# Tuning a minibinder against a DUF1697 protein

Our target is a DUF1697 domain-containing protein from Sphingobacterium. Its binding site combines strands, helices and loops, with small nonpolar patches set among asparagines, arginines and lysines.

The target sequence: MKEQKQTTYIVLLRAVNVSGKNMIKMAELRQELQVAGFSNVITYIQSGNILLKSLEPADIVAGKVKVLIEDKFGLTLEVFVLDRSFLQKALDKIPIKGKLAPNHLFITVLNKEPDKALLEKVKAIDHADETFDIVENILYFYLPNGAARAKMSNNYFEKKLHVIATGRNLNTYQKLLELAENF

The starting minibinder, 91 residues long: QNAAGMTVEEIKEVMREIMQELKDNFDEDVDFEEVFADYEMMFLEGLYDEAGLDAPEEDQDAFREKLANKLGMTKEQLEAIYDVFEEYEGQ

Predicted starting complex, target first:
């Protein structure tokens, strides 16, 4: 069966449908992905969370989705392609302890494991009551007072660690895993 | 400097419409907290990307003024966006 079995992928788009920029209608995106040959395409909310199935490896899927978005929507977006085992690991390996408000804990995938020297510099910065940790290429950060006035953000870490990043809060990751398990 | 051409109240009205649409445009079990927090983070991500800035490195008020200037807004226009986000953070 494995030679006939498609992989369920969770695709995260960076910075779609925000601030009037990078606007994509999810119904059109689903239709174009299906026309391009992806199976069982669904989206979750408007922040660029896509579930689909493919026989191809994750890096090929990411490249195809990126080109499709360029060709059909005229946008160049970073595309992250994850699978169920990645989501499960990300949720099982949360390194920040304590009772946390789940909507204020962000789980951010990085395009690569960051340079150790850069990581040490960021760890040395006073972040007050905001905390973070990294497990391989997964960045976790907690914003007890919310994002609007926070020092930490995906952009902060992209700049400090020289990576490309996108993330969602804990509640969204839990829902995406639930959807992927029932997919 | 009002590059967007909008008053503070017009910006708040637009932002409240967006937030209310997220809240009302909803089927099944989507928790407003899940949607709001992700949108807030991604909205900031988009603003910082456009401005070529990261989150505050120093005085947050000075950073927000710099961010507003990079975006072609007044500080008051940018703060209006943050005020609406804070309205929804308490829900």
């Amino acid at each position: 069966m494995k030679e006939q079995k498609q992989t369920t992928y969770i695709v995260l788009l960076r910075a779609v449908n925000v601030s009037g920029k990078n606007m994509i209608k999810m119904a059109e995106l689903r239709q174009e992905l299906q026309v391009a040959g992806f199976s069982n395409v669904i989206t979750y909310i408007q922040s660029g969370n896509i579930l689909l199935k493919s026989l191809e490896p994750a890096d090929i899927v990411a490249g195809k989705v990126k080109v499709l978005i360029e060709d059909k929507f005229g946008l160049t977006l970073e595309v992250f392609v994850l699978d169920r085992s990645f989501l499960q690991k990300a949720l099982d390996k949360i390194p920040i302890k304590g009772k946390l408000a789940p909507n204020h804990l962000f789980i951010t995938v990085l395009n690569k494991e960051p340079d150790k020297a850069l990581l040490e510099k960021v760890k040395a910065i006073d972040h007050a009551d905001e905390t973070f940790d990294i497990v391989e290429n997964i960045l976790y950060f907690y914003l007890p007072n919310g994002a609007a006035r926070a020092k930490m953000s995906n952009n902060y870490f992209e700049k400090k660690l020289h990576v490309i990043a996108t993330g969602r809060n804990l509640n969204t990751y839990q829902k995406l895993l639930e959807l992927a398990e029932n997919f | 400097q009002n590059a967007a051409g909008m008053t503070v109240e017009e910006i708040k009205e637009v932002m409240r419409e967006i937030m209310q649409e997220l809240k009302d445009n909803f089927d099944e079990d989507v928790d407003f907290e899940e949607v709001f927090a992700d949108y807030e983070m991604m909205f900031l991500e988009g603003l910082y990307d456009e401005a070529g800035l990261d989150a505050p490195e120093e005085d947050q008020d000075a950073f927000r003024e710099k961010l507003a200037n990079k975006l072609g807004m007044t500080k008051e226009q940018l703060e209006a966006i943050y005020d609406v986000f804070e309205e929804y953070e308490g829900q």

The binder meets this site mainly through helix 2. Every structure and binding effect we discuss is computed, with nothing measured. Each design adds substitutions to the running best, initially the starting sequence, and is compared with it.

## Helix 2 and its flanks

We begin with D38S and E40Y in helix 2, and computed binding drops sharply. Beforehand, Asp38 hydrogen-bonds to the target's Thr172 and Asn169 backbone, and Glu40 to its Ala148 backbone. The variant cannot be placed reliably; losing those acidic anchors is a plausible cause.

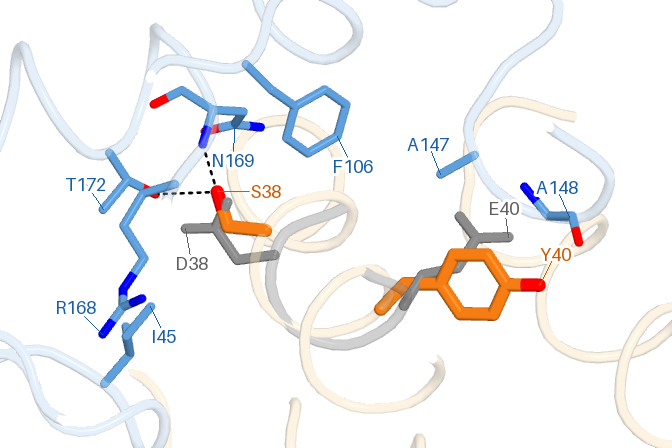
D38S and E40Y near target Ala148, Asn169 and Thr172, with old side chains gray, new ones orange and target residues blue. Here and below, any dashes link polar atoms that lie close in one sampled model; the description keeps to bonds found in a majority of the models.

Next come E34N in helix 2 and E89L in helix 4, which leave predicted binding essentially unchanged. Asn34 stays against target Asn171 and adds hydrogen bonds, while position 89 gives up only a marginal contact. We keep the starting design.

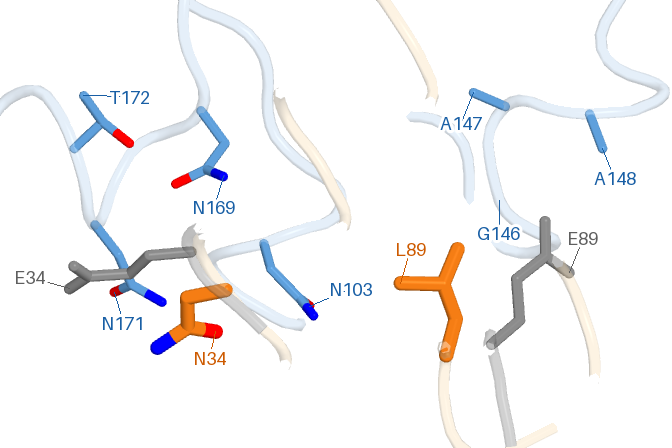
E34N and E89L with target Asn169, Asn171, Ala147 and Ala148.

P56S in a loop and R64Q in helix 3 are predicted to boost binding greatly. Gln64 removes a positive charge beside target Arg149. Position 56 shifts from grazing target Ala150 and Lys151 to grazing Lys160. Either substitution could be responsible, and both enter the running best.

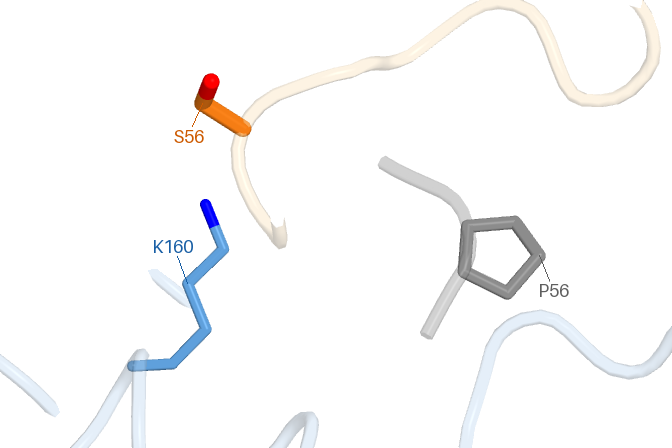
P56S near target Lys160, with the old binder laid onto the new pose.

With E40M and, in helix 4, E86W, computed binding goes far down. Glu40 had bonded to the target's Ala148 backbone, and Glu86 had formed a salt bridge with its Arg149. No dependable complex emerges, suggesting that this loop prefers acidic partners to bulky nonpolar ones.

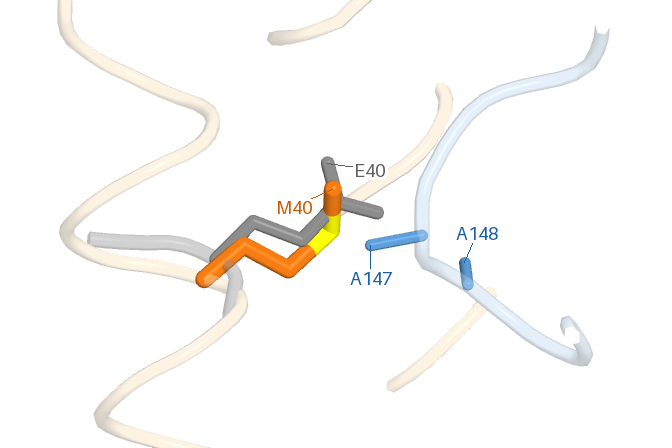
E40M beside target Ala147 and Ala148.

Now take F26L, E34D and Q64R: predicted binding goes up. Loop residue Leu26 rests against target Ile45, whereas Phe26 only skimmed Gln46. The shorter Asp34 remains against target Asn171. Arg64 returns beside target Arg149, so that charge pairing is evidently tolerable. All three carry forward.

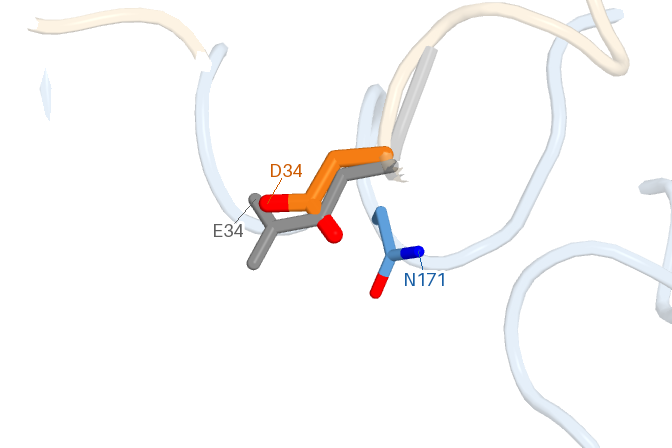
E34D beside target Asn171.

## The central face of helix 2

M42R in helix 2 and G52L in the following loop are predicted to diminish binding severely. Met42 nestles among target Ala15, Val18, Ser47 and Arg168. Arginine reaches the target's Val16 backbone but loses Ala15 and Arg168, perhaps because a positive charge suits this pocket poorly. Position 52 makes no lasting contact either way.

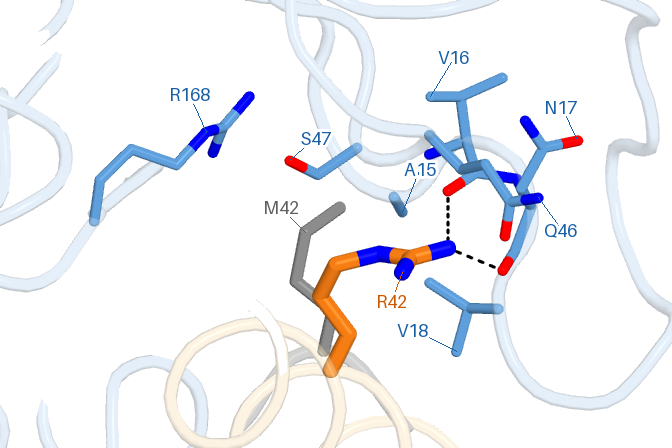
M42R among target Ala15, Val16, Val18, Ser47 and Arg168.

Combining A3F, A37S and G52L also sends computed binding steeply down, leaving the binder's placement uncertain. Of the three original residues, only Ala37 steadily touches the target, at Asn103 and Phe106. Serine may be too polar there, or the loop may need the flexibility of Gly52.

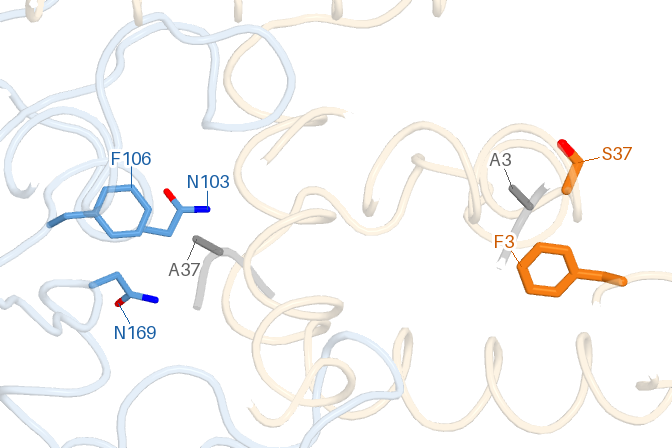
A37S and A3F laid onto the earlier pose, with target Asn103, Phe106 and Asn169.

For F43E and Y48F, both in helix 2, the predicted loss of binding is large. Phe43 had covered target Val18 and Ser19, and Tyr48 had leaned on target Asn155. Without a trustworthy new structure, we can only suspect the charge beside valine or the missing hydroxyl.

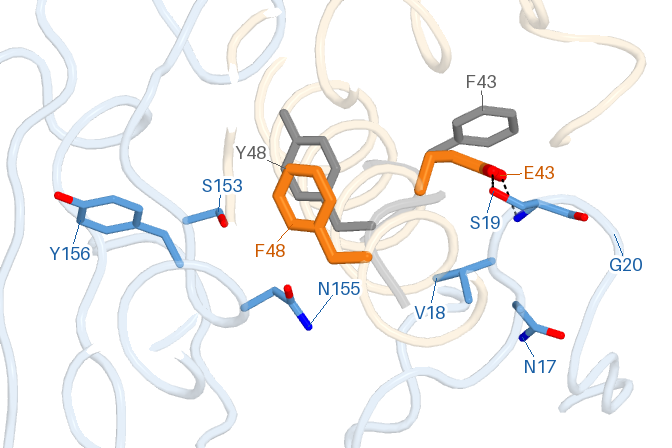
F43E and Y48F near target Val18, Ser19 and Asn155.

L22K in helix 1, paired with M42I, greatly diminishes computed binding. Leu22 had contacted target Gln46, and the variant finds no convincing arrangement. Branched isoleucine may fit the Met42 pocket badly, although the new lysine could also be responsible.

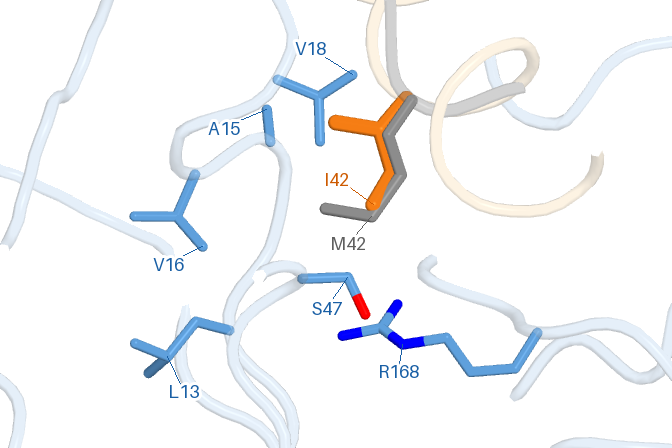
M42I laid onto the earlier pose, among target Ala15, Val18, Ser47 and Arg168.

## Around the target's Asn155 and Val18

Y48N with R64Y is predicted to diminish binding. Yet Asn48 keeps the contact with target Asn155 and adds a hydrogen bond, while Tyr64 replaces a like-charge encounter with a bond to target Arg149's backbone. These contacts do not explain the decline.

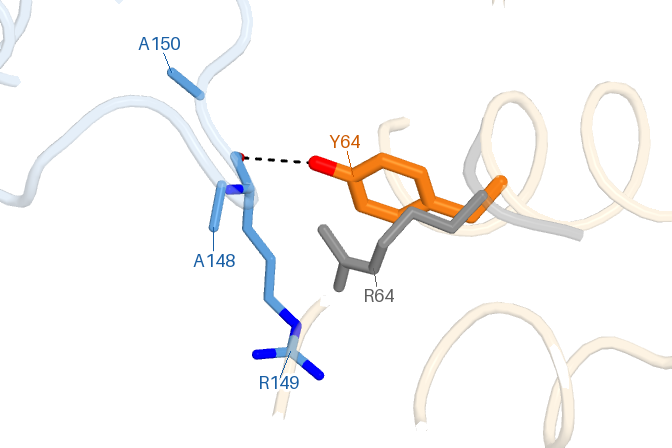
R64Y beside target Ala148, Arg149 and Ala150.

When we pair A3F with F43L, computed binding goes up. Phe3, like the alanine, has no steady partner, and Leu43 retains target Val18 but loses Ser19. Elsewhere, binder Glu33 gains a backbone hydrogen bond to target Asn103. The cause is unclear, but this becomes the running best.

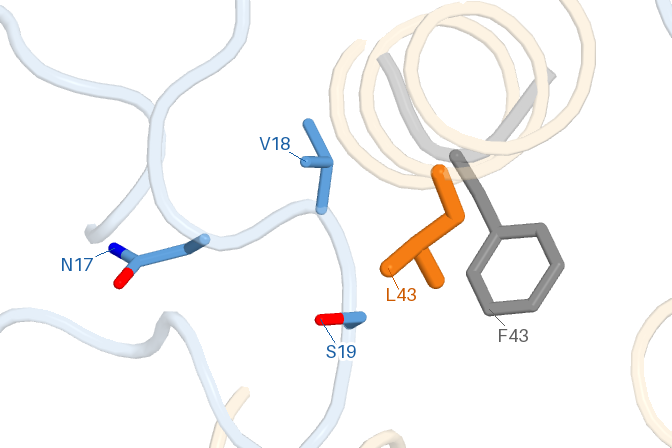
F43L beside target Asn17, Val18 and Ser19.

E45Q in helix 2 and D54E in the next loop bring a steep fall in predicted binding. Glu45 and Asp54 had formed salt bridges with target Arg14 and Lys159, respectively. Neutralizing one acid and lengthening the other may disrupt both, though the new geometry is unresolved.

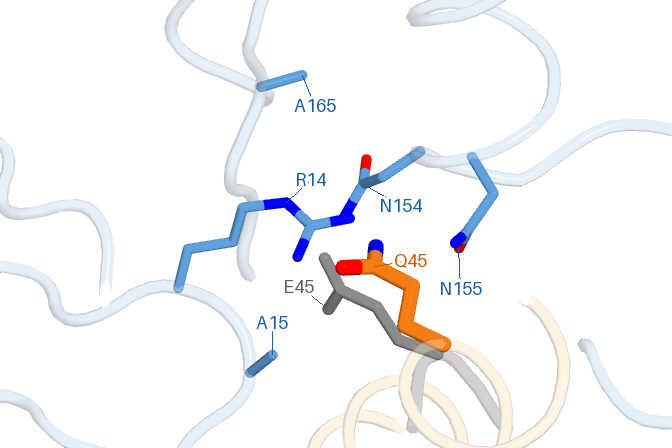
E45Q laid onto the earlier pose, near target Arg14, Asn154 and Asn155.

Now consider V35M and E45D, both in helix 2: computed binding goes far down. Met35 preserves valine's contact with target Ile45. Asp45 hydrogen-bonds to target Asn154 but loses the bridge to Arg14, suggesting that position 45 needs reach as well as charge.

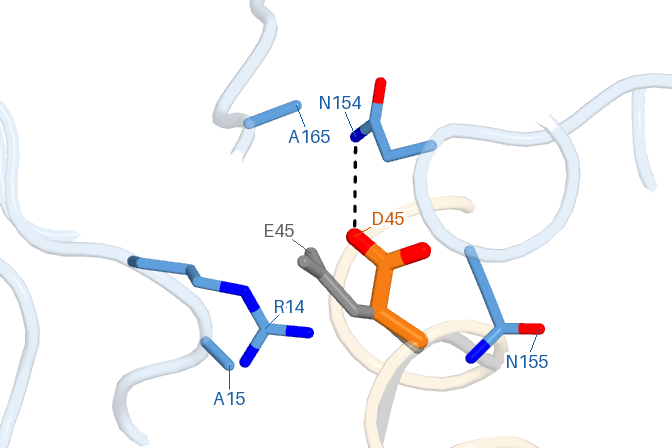
E45D near target Arg14, Ala15 and Asn154.

L43F and the loop substitution E58D are predicted to boost binding. The restored Phe43 again spans target Val18 and Ser19. Asp58 makes a backbone hydrogen bond to target Lys151, where Glu58 had no stable contact. Both join the running best, though neither swap at position 43 is tested alone.

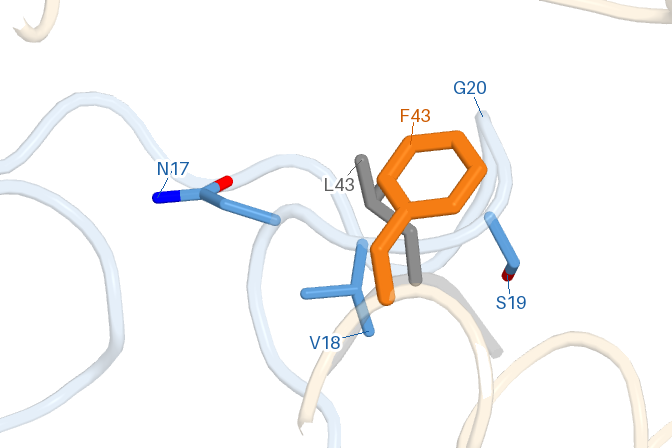
L43F beside target Val18 and Ser19.

## Around the target's Arg168 and Thr172

With E21K in helix 1 and D38N, computed binding falls heavily. Position 21 loses only a faint contact with target Gln46. Asn38 keeps the hydrogen bonds to target Asn169 and Thr172 and even adds one, so the missing negative charge near target Arg168 may matter.

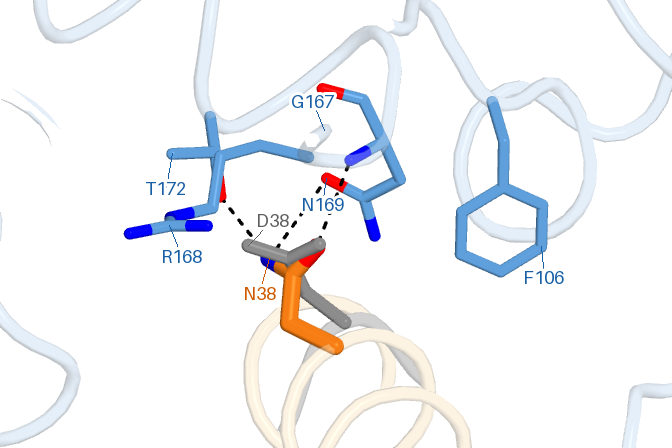
D38N among target Arg168, Asn169 and Thr172.

D38L, Y48K and E50Q, all in helix 2, are predicted to diminish binding. Leu38 touches target Arg168 and Thr172 but lacks aspartate's hydrogen bonds. Lys48 keeps target Asn155 and loses Ser153, while Gln50 loosens its hold on target Lys21. Any of these could contribute, and the running best stands.

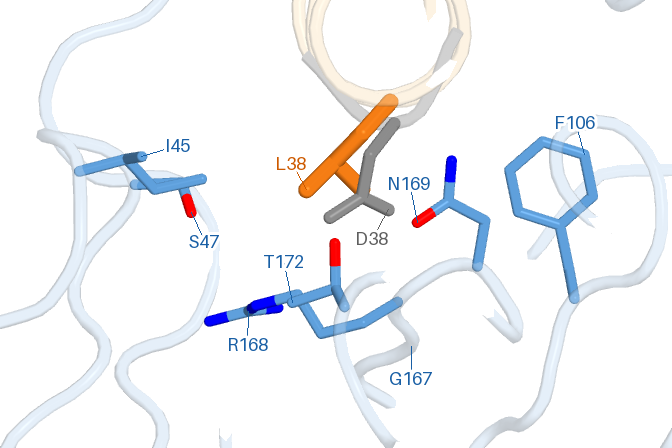
D38L among target Arg168, Asn169 and Thr172.

## What this target wants

The best design overall is the one made by L43F and E58D, with predicted binding far above the start. It carries A3F, F26L, E34D, P56S and E58D; positions 43 and 64 are back to their starting residues.

Its sequence: QNFAGMTVEEIKEVMREIMQELKDNLDEDVDFEDVFADYEMMFLEGLYDEAGLDASEDDQDAFREKLANKLGMTKEQLEAIYDVFEEYEGQ

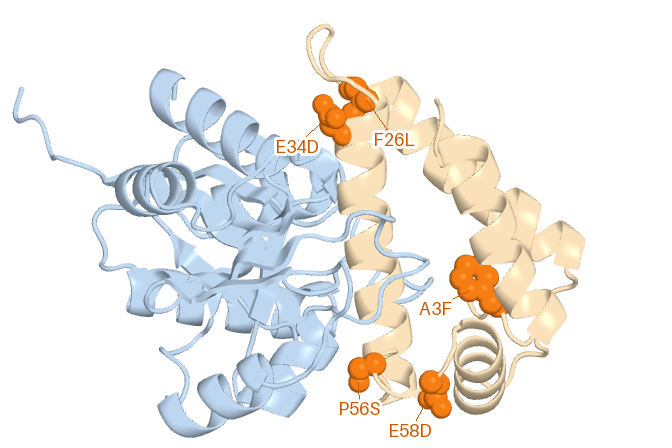
The final complex, with the target pale blue, the binder pale orange and side chains that differ from the start as orange spheres.

Because substitutions always come in groups, our lessons about single positions are inferences. The predictions favor a helix with two acidic anchors: aspartate at 38, facing target Arg168, Asn169 and Thr172, and glutamate at 45, long enough to reach target Arg14. Around them, they favor nonpolar side chains: a small alanine at 37, flexible methionine at 42, and phenylalanine or leucine at 43 against target Val18.

On the flanks, the favored binder places Asp34 by target Asn171, Tyr48 by target Asn155 and Asp54 by target Lys159, and it keeps Glu40 and Gly52. The predictions argue against neutralizing either anchor, shortening Glu45, or putting charge at 42 or 43. An extra hydrogen bond does not, by itself, ensure better computed binding.